# Shaping a minibinder for a Planctomycetia STAS domain protein

The target is a STAS domain-containing protein from Planctomycetia: MSRIVVYLEQQAQRADVVFRLHKVTQKSLEELRTSLATNAPVIELDLFNSDYDFNAGLLRKVMATLGELSIDSRIYELPEGETIDTCTFLDKCQISTEVLANILNEADAEFDRQQGE

The starting binder is a 67-residue minibinder: SASEEAKEEYAQQLYQLLQGMLEEAIEEGQITEEQADAARDKFEEKVRTGPISPATVIQIVPEAIAQ

Computed backbone of the complex, before any changes:
């Protein structure tokens, strides 16, 4: 359904940022440094799959960490089947951290509703 | 319930985004009113079947134009 892609601004190329993201994402320090240096995403995942609880928790932790560090991010929510490279309406897919939180909150509520909890 | 009311309120917010995009597409001659009605129906179906998000809305309008 939705693919979430998170980039950080170039000013995030700091050792403290890389270390904190290493702890949260479990990506290696080298991988994170390379992603930041080449403007590759630090997060790229399909949100709505069997690992939703893990995916949502990861996104919430990453966003909280970036907020604590005052690091700006660039977040995209892509429709199923689209990638950064294929999407011809990418500028419309950019979302804020608040919108991301709303997406996660709605998904939590919908899955609870479907489970009758 | 509170969960159902929350989804309905969120769906209304997303529906307003959809309405703005459809009105623009009609004004620019990219779709007809009938195509816009079909897009609204598709949105309502997606609301009934699972989680919705801005991506739900943003996908619908380009698909309508491609038809």
């Amino acid at each position: 359904m939705s693919r979430i892609v998170v980039y950080l601004e170039q000013q995030a190329q700091r050792a403290d940022v890389v270390f904190r993201l290493h702890k949260v994402t479990q990506k290696s320090l080298e991988e994170l440094r390379t992603s930041l240096a080449t403007n590759a995403p630090v997060i790229e995942l399909d949100l709505f799959n069997s690992d939703y609880d893990f995916n949502a928790g990861l996104l919430r932790k990453v966003m909280a960490t970036l907020g604590e560090l005052s690091i700006d991010s660039r977040i995209y929510e892509l429709p199923e089947g689209e990638t950064i490279d294929t999407c011809t309406f990418l500028d419309k897919c950019q979302i804020s951290t608040e919108v991301l939180a709303n997406i996660l909150n709605e998904a939590d509520a919908e899955f609870d509703r479907q489970q009758g909890e | 319930s509170a969960s159902e009311e929350a989804k309905e309120e969120y769906a209304q917010q997303l529906y307003q985004l959809l309405q703005g995009m459809l009105e623009e597409a009609i004004e620019e001659g990219q779709i007809t009113e009938e195509q816009a009605d079909a897009a609204r129906d598709k949105f309502e179906e997606k609301v009934r079947t699972g989680p919705i998000s801005p991506a739900t809305v943003i996908q619908i309008v380009p698909e309508a134009i491609a038809q």

The site combines a helical face of the target, including V99, I103, E106 and E110, with a patch around its E77, P79 and F89. The binder approaches with helix 1, helix 3 and the loop just before helix 3. All structures and binding outcomes here are computed, and none has been measured. Each design is made from, and compared with, the working design, meaning the best one so far.

## A2E and A55V

Binder A2, in helix 1, has no lasting contact. A55, in helix 3, rests against target E77 and P79, and its backbone hydrogen-bonds to E77. Do A2E and A55V make this a weaker binder?

Yes, weaker by prediction, so both are dropped. The complex cannot be modelled reliably, and neither mutation can be singled out.

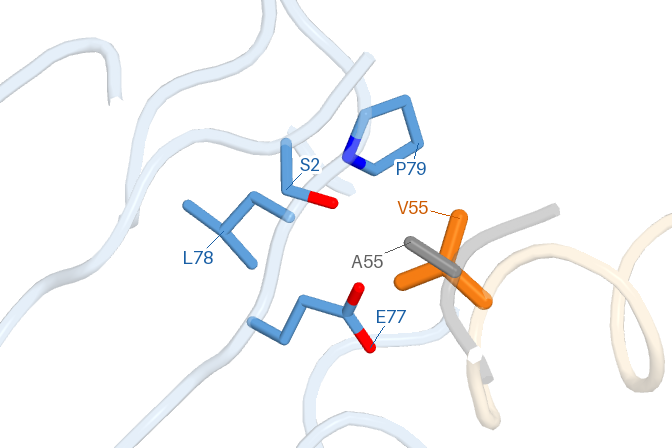
A55V near target E77, L78 and P79, with the old side chain gray, the new one orange and target residues blue. Dashes in these pictures mark polar contacts in a single prediction; some don't hold up in repeat predictions, and the text doesn't count them.

## K7Y, G50M and Q59R

Binder K7, in helix 1, forms salt bridges with target E106 and E110, though it also lies near the positive R113. Loop residue G50 grazes target E110 and Q114, and Q59, in helix 3, touches target P79. Does a design with K7Y, G50M and Q59R at least match the working design?

No, it is predicted to fall short, and no dependable pose emerges. Tyrosine cannot form lysine's salt bridges, but the other mutations could equally be responsible.

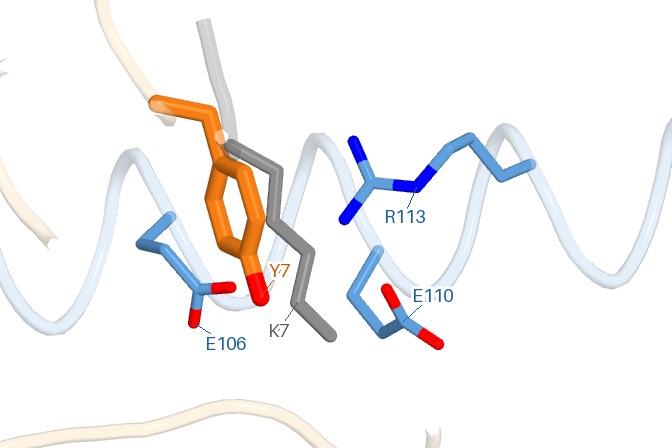
K7Y beside target E106, E110 and R113.

## K7R, P54A and I58V

Along with K7, this design changes two helix 3 residues. P54 sits against target V99 and I103, and I58 against target F89, K92 and C93. Does the binder do better with K7R, P54A and I58V?

No, predicted binding is worse, and the binder's placement is uncertain. Arginine keeps the positive charge, so the two smaller nonpolar side chains are plausible suspects.

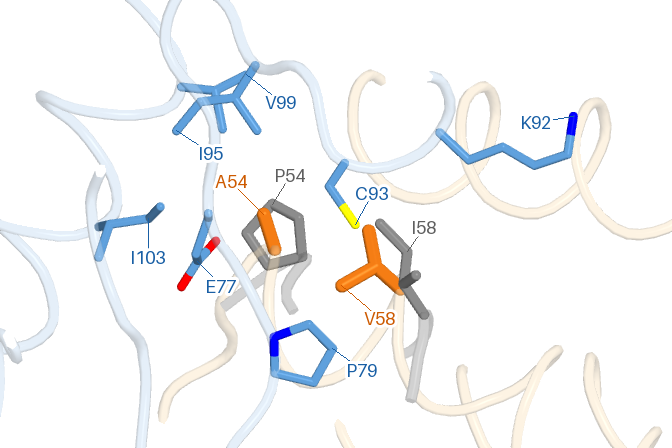
I58V and P54A among target K92, C93, I95, V99 and I103.

## I58V

Does I58V alone, taking a carbon from the side chain that meets target F89, K92 and C93, improve binding?

No, it makes predicted binding worse, again without a trustworthy pose. This isolates position 58 and suggests that valine is too short to fill the space.

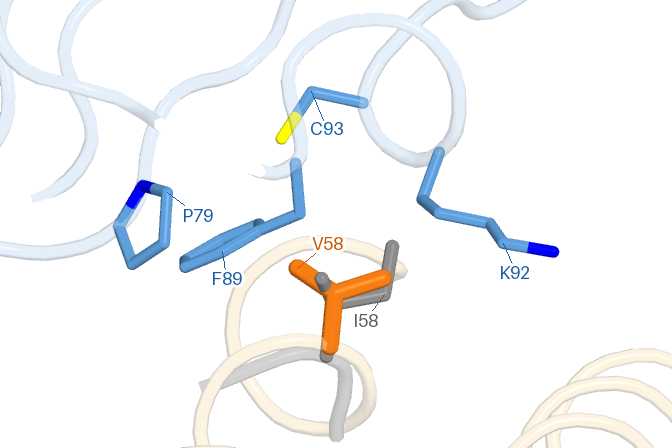
I58V with target P79, F89, K92 and C93.

## E27A

Binder E27, in helix 1, makes no persistent contact with the target. Does E27A help or hurt?

Neither, according to the prediction, and the starting binder remains the working design. Alanine also stays clear of the target. Binder P54 loses contact with target V99, at no apparent cost.

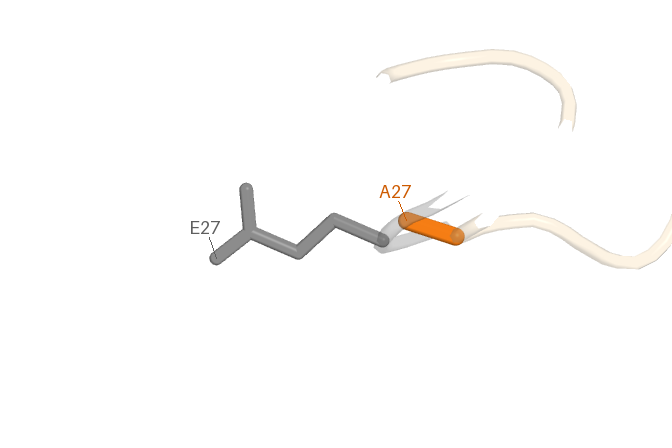
E27A, with no target residue near enough to draw.

## A55V and P62K

Binder A55 lies by target E77 and P79, and P62, further along helix 3, touches target F89. Do A55V and P62K weaken the binder?

No, it is predicted to be far stronger, and this becomes the working design. V55 keeps the backbone hydrogen bond and also reaches target L78. K62 stays against F89 while forming a salt bridge with target E82. Binder M21 now meets target F89 and K92, although S3 and K7 lose polar bonds to target R113 and E106, respectively.

Fuller packing and a new charge pair probably contribute, as may removing a helix-distorting proline, but the credit cannot be divided. The earlier result with A55V evidently depended on what accompanied it.

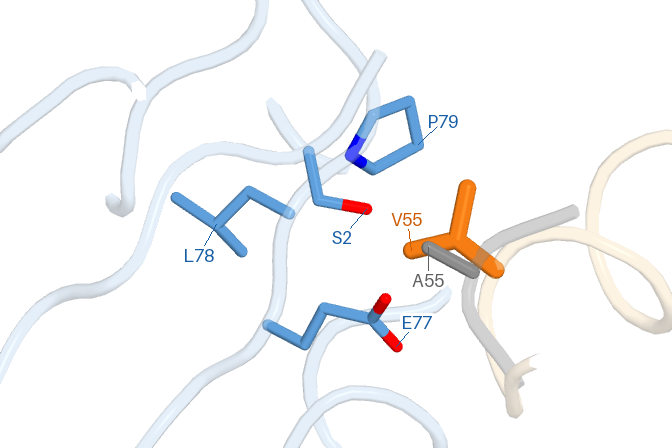
A55V beside target E77, L78 and P79.

## M21E, P51H and P54N

Binder M21, in helix 1, touches target F89 and K92, and loop residue P51 touches target E106 and E110. P54 now covers target I95, V99 and I103. Is a design with M21E, P51H and P54N at least as good as the working design?

No, it is predicted to fall far short. E21 makes a salt bridge with K92 but leaves F89, while H51 reaches target F48, A107 and F111. N54 gives up the hydrophobic patch and gains a backbone hydrogen bond to target E77. Binder K7 regains its salt bridges, yet the added polar bonds seem poor compensation for the lost nonpolar contact.

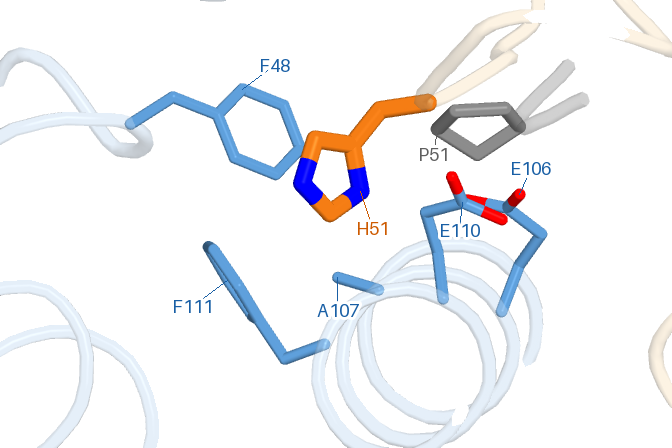
P51H among target F48, E106, A107, E110 and F111.

## V55N and I65V

Binder V55 nestles against target E77, L78 and P79, while I65, late in helix 3, brushes target F89. Does the binder hold the target better with V55N and I65V?

No, far worse in the model. N55 hydrogen-bonds to the backbone of L78 instead of packing against that residue. V65 loses touch with the target, as does binder Q59. Burying an amide means stripping away its water, a cost the new bond may not repay, though I65V could share the blame.

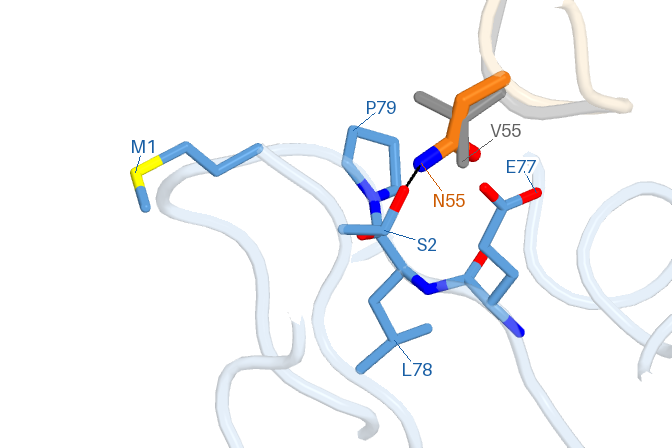
V55N near target E77, L78 and P79.

## K7F, V55S and K62H

Binder K7 now only skims target E106, V55 covers target E77 to P79, and K62 pairs with target E82 beside F89. Do K7F, V55S and K62H improve binding?

No, they make predicted binding far worse, and no reliable complex emerges. Serine offers less nonpolar surface than valine, and histidine is usually uncharged, so both gains made at 55 and 62 may be undone.

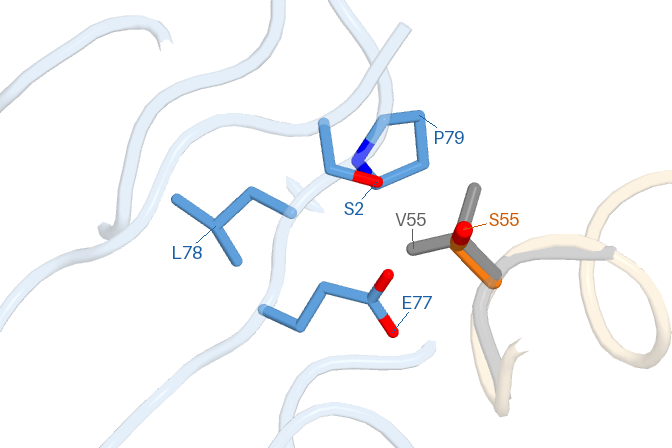
V55S laid onto the earlier design's pose, beside target E77, L78 and P79.

## E24Q, P54S and I58Y

Binder E24, in helix 1, lightly touches target K92. P54 and I58 cover the stretch of target from F89 to I103. Do E24Q, P54S and I58Y help or hurt?

They hurt greatly in the prediction, and the binder shifts position. Q24 meets target F89, S54 hydrogen-bonds to target E77, and Y58 lies against target P79 and E82. Positions 54 and 58 both abandon their former partners, perhaps because serine is too polar and tyrosine too bulky.

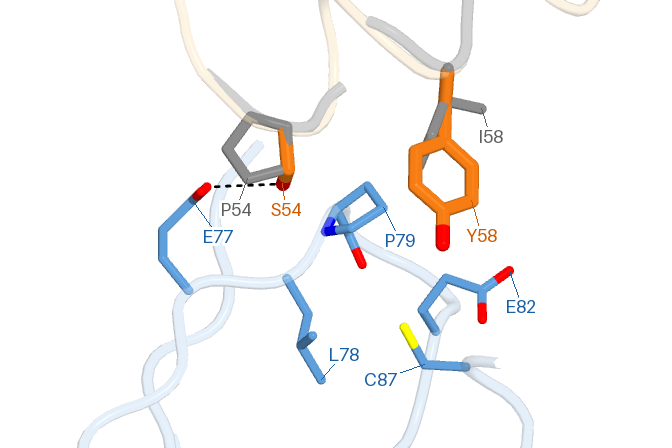
I58Y and P54S near target E77, P79 and E82, with the old binder laid onto the new pose.

## I58V and K62Q

Binder I58 spans target F89, K92 and C93, and K62 has its salt bridge to target E82. Do I58V and K62Q make a weaker binder?

Yes, far weaker by prediction. Both new residues retain only F89. Valine no longer reaches K92 or C93, consistent with its earlier showing, and neutral glutamine cannot form the salt bridge.

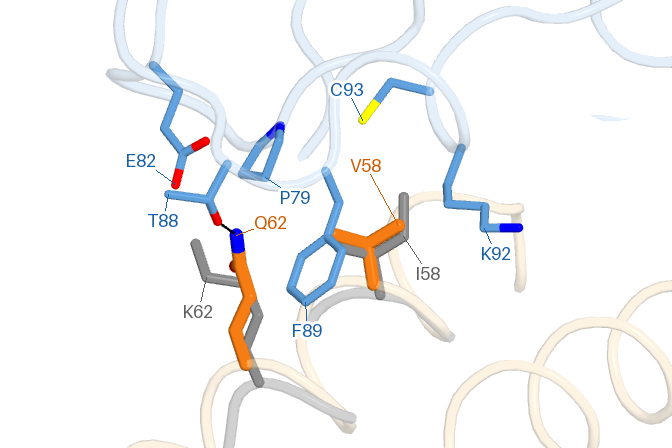
I58V and K62Q with target E82, F89, K92 and C93.

## S53A, I58L and K62R

Binder S53, in the loop, hydrogen-bonds to target E77 and touches I103. I58 and K62 both meet target F89. Do the conservative mutations S53A, I58L and K62R match the working design?

No, they are predicted to fall far below it. R62 preserves the salt bridge to target E82, but A53 loses the hydrogen bond, and L58 trades target K92 and C93 for P79. Binder I52 also loses a backbone hydrogen bond to target E106, and V55 leaves target L78. The missing hydroxyl and leucine's different branching are the likelier causes.

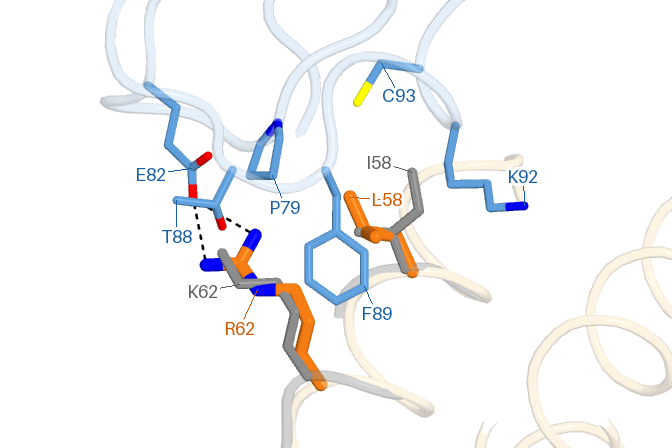
I58L and K62R around target P79, E82, F89, K92 and C93.

## S53H

Binder S53 sits between target E77 and I103. Does the binder bind better with S53H alone?

No, the computed result is far worse, with no credible pose. The ring probably cannot fit where serine's small hydroxyl reaches E77.

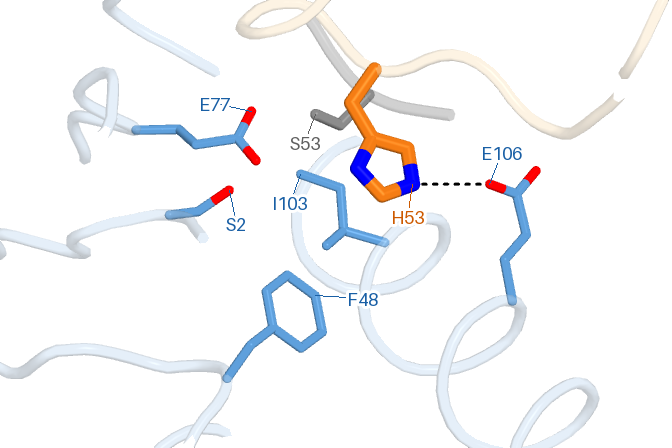
S53H among target F48, E77, I103 and E106.

## Q59N

Binder Q59 leans on target P79. Does shortening it with Q59N improve binding?

Yes, predicted binding improves, and Q59N joins the working design. Asparagine only grazes P79, so the contacts do not explain the gain.

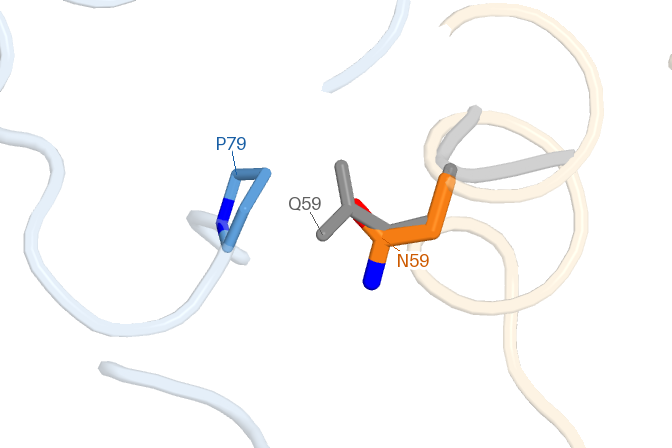
Q59N next to target P79.

## S3R, K7H and Y10F

In helix 1, binder S3 and K7 now have no stable contacts, while Y10 touches target N102 and E106. Do S3R, K7H and Y10F help or hurt?

They help, by prediction, and all are carried forward. R3 lies against target A109 and forms a salt bridge with D112. H7 hydrogen-bonds to E106, and F10 adds target V99 to tyrosine's contacts. Binder I52 also settles against E106. Helix 1 seems better matched to this acidic, partly nonpolar face, though no single mutation can claim the gain.

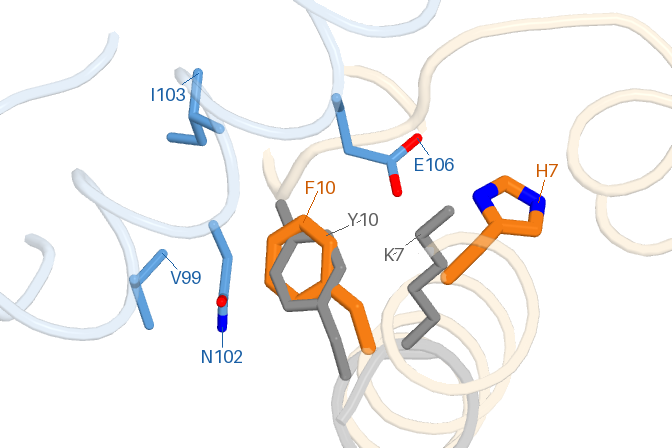
Y10F and K7H facing target V99, N102, I103 and E106.

## V55Y

Binder V55 still touches target E77, L78 and P79. Does V55Y weaken the binder?

Yes, it is predicted to be weaker, so valine stays. Tyrosine keeps the backbone hydrogen bond to E77 and reaches target M1, but loses L78. A compact side chain appears to fit this spot better than a long aromatic one.

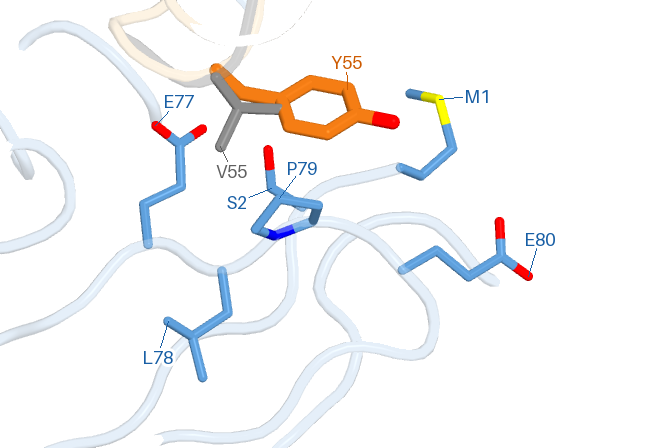
V55Y with target M1, E77, L78 and P79.

## I60V

Binder I60 is in helix 3 but does not engage the target. Is I60V at least as good as the working design?

Yes, it roughly matches it in the model, and is not adopted. Valine makes no lasting contact either, which probably explains why trimming is tolerated here but not at 58.

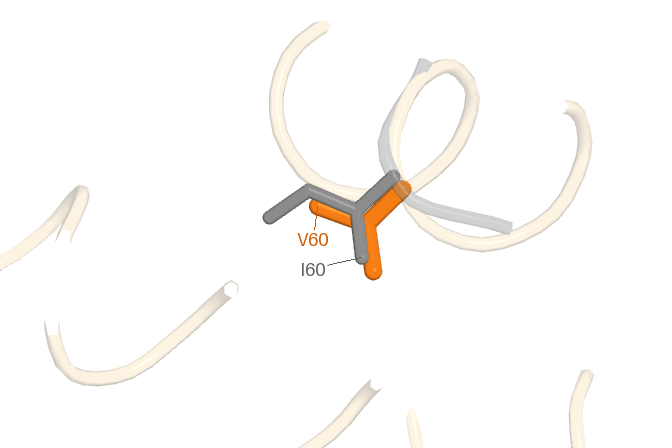
I60V, with no target residue close enough to show.

## H7R and Q13Y

Binder H7 hydrogen-bonds to target E106, and Q13, also in helix 1, just reaches target V99 and N102. Does the binder do better with H7R and Q13Y?

No, predicted binding is about the same, and the working design stands. R7 forms a salt bridge with E106 and Y13 rests on V99. However, binder R3 loses target A109 and D112, and F10 loses V99, so gains and losses may cancel.

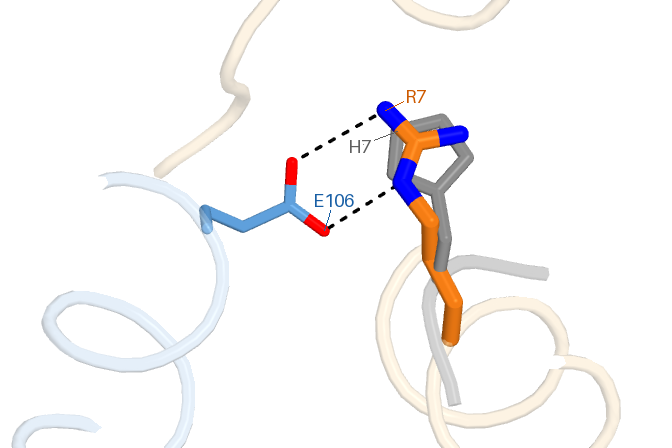
H7R beside target E106.

## The resulting binder

The best design carries S3R, K7H, Y10F, A55V, Q59N and P62K: SAREEAHEEFAQQLYQLLQGMLEEAIEEGQITEEQADAARDKFEEKVRTGPISPVTVINIVKEAIAQ

Its predicted binding is far better than the starting binder's, and its interface is modelled with confidence.

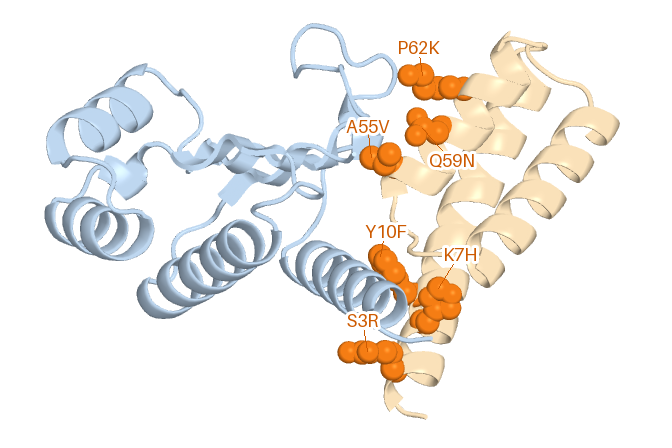
The final complex, with the target pale blue, the binder pale orange and side chains that differ from the start as orange spheres.

## What does this target want from a binder?

The predictions favor a closely fitted nonpolar center. That means binder P54 against target I95, V99 and I103, V55 against target E77 to P79, and I58 against target F89, K92 and C93. From helix 1, M21 adds cover on target F89 and F10 on target V99.

Around that center, they favor polar partners for the target's charges. The binder's small S53 bonds to target E77, and the backbones of I52 and V55 to target E106 and E77. Positive side chains at binder 3 and 62 meet target D112 and E82, a hydrogen-bonding residue at 7 meets target E106, and binder E24 pairs with target K92. Asparagine is preferred to glutamine at 59, for unclear reasons.

The predictions argue against shortening I58 or putting a ring at 53 or 55, each tested alone. Combined mutations also caution against reshaping 58, removing the charge at 62, or trading nonpolar contact at 21, 54 or 55 for extra polar bonds.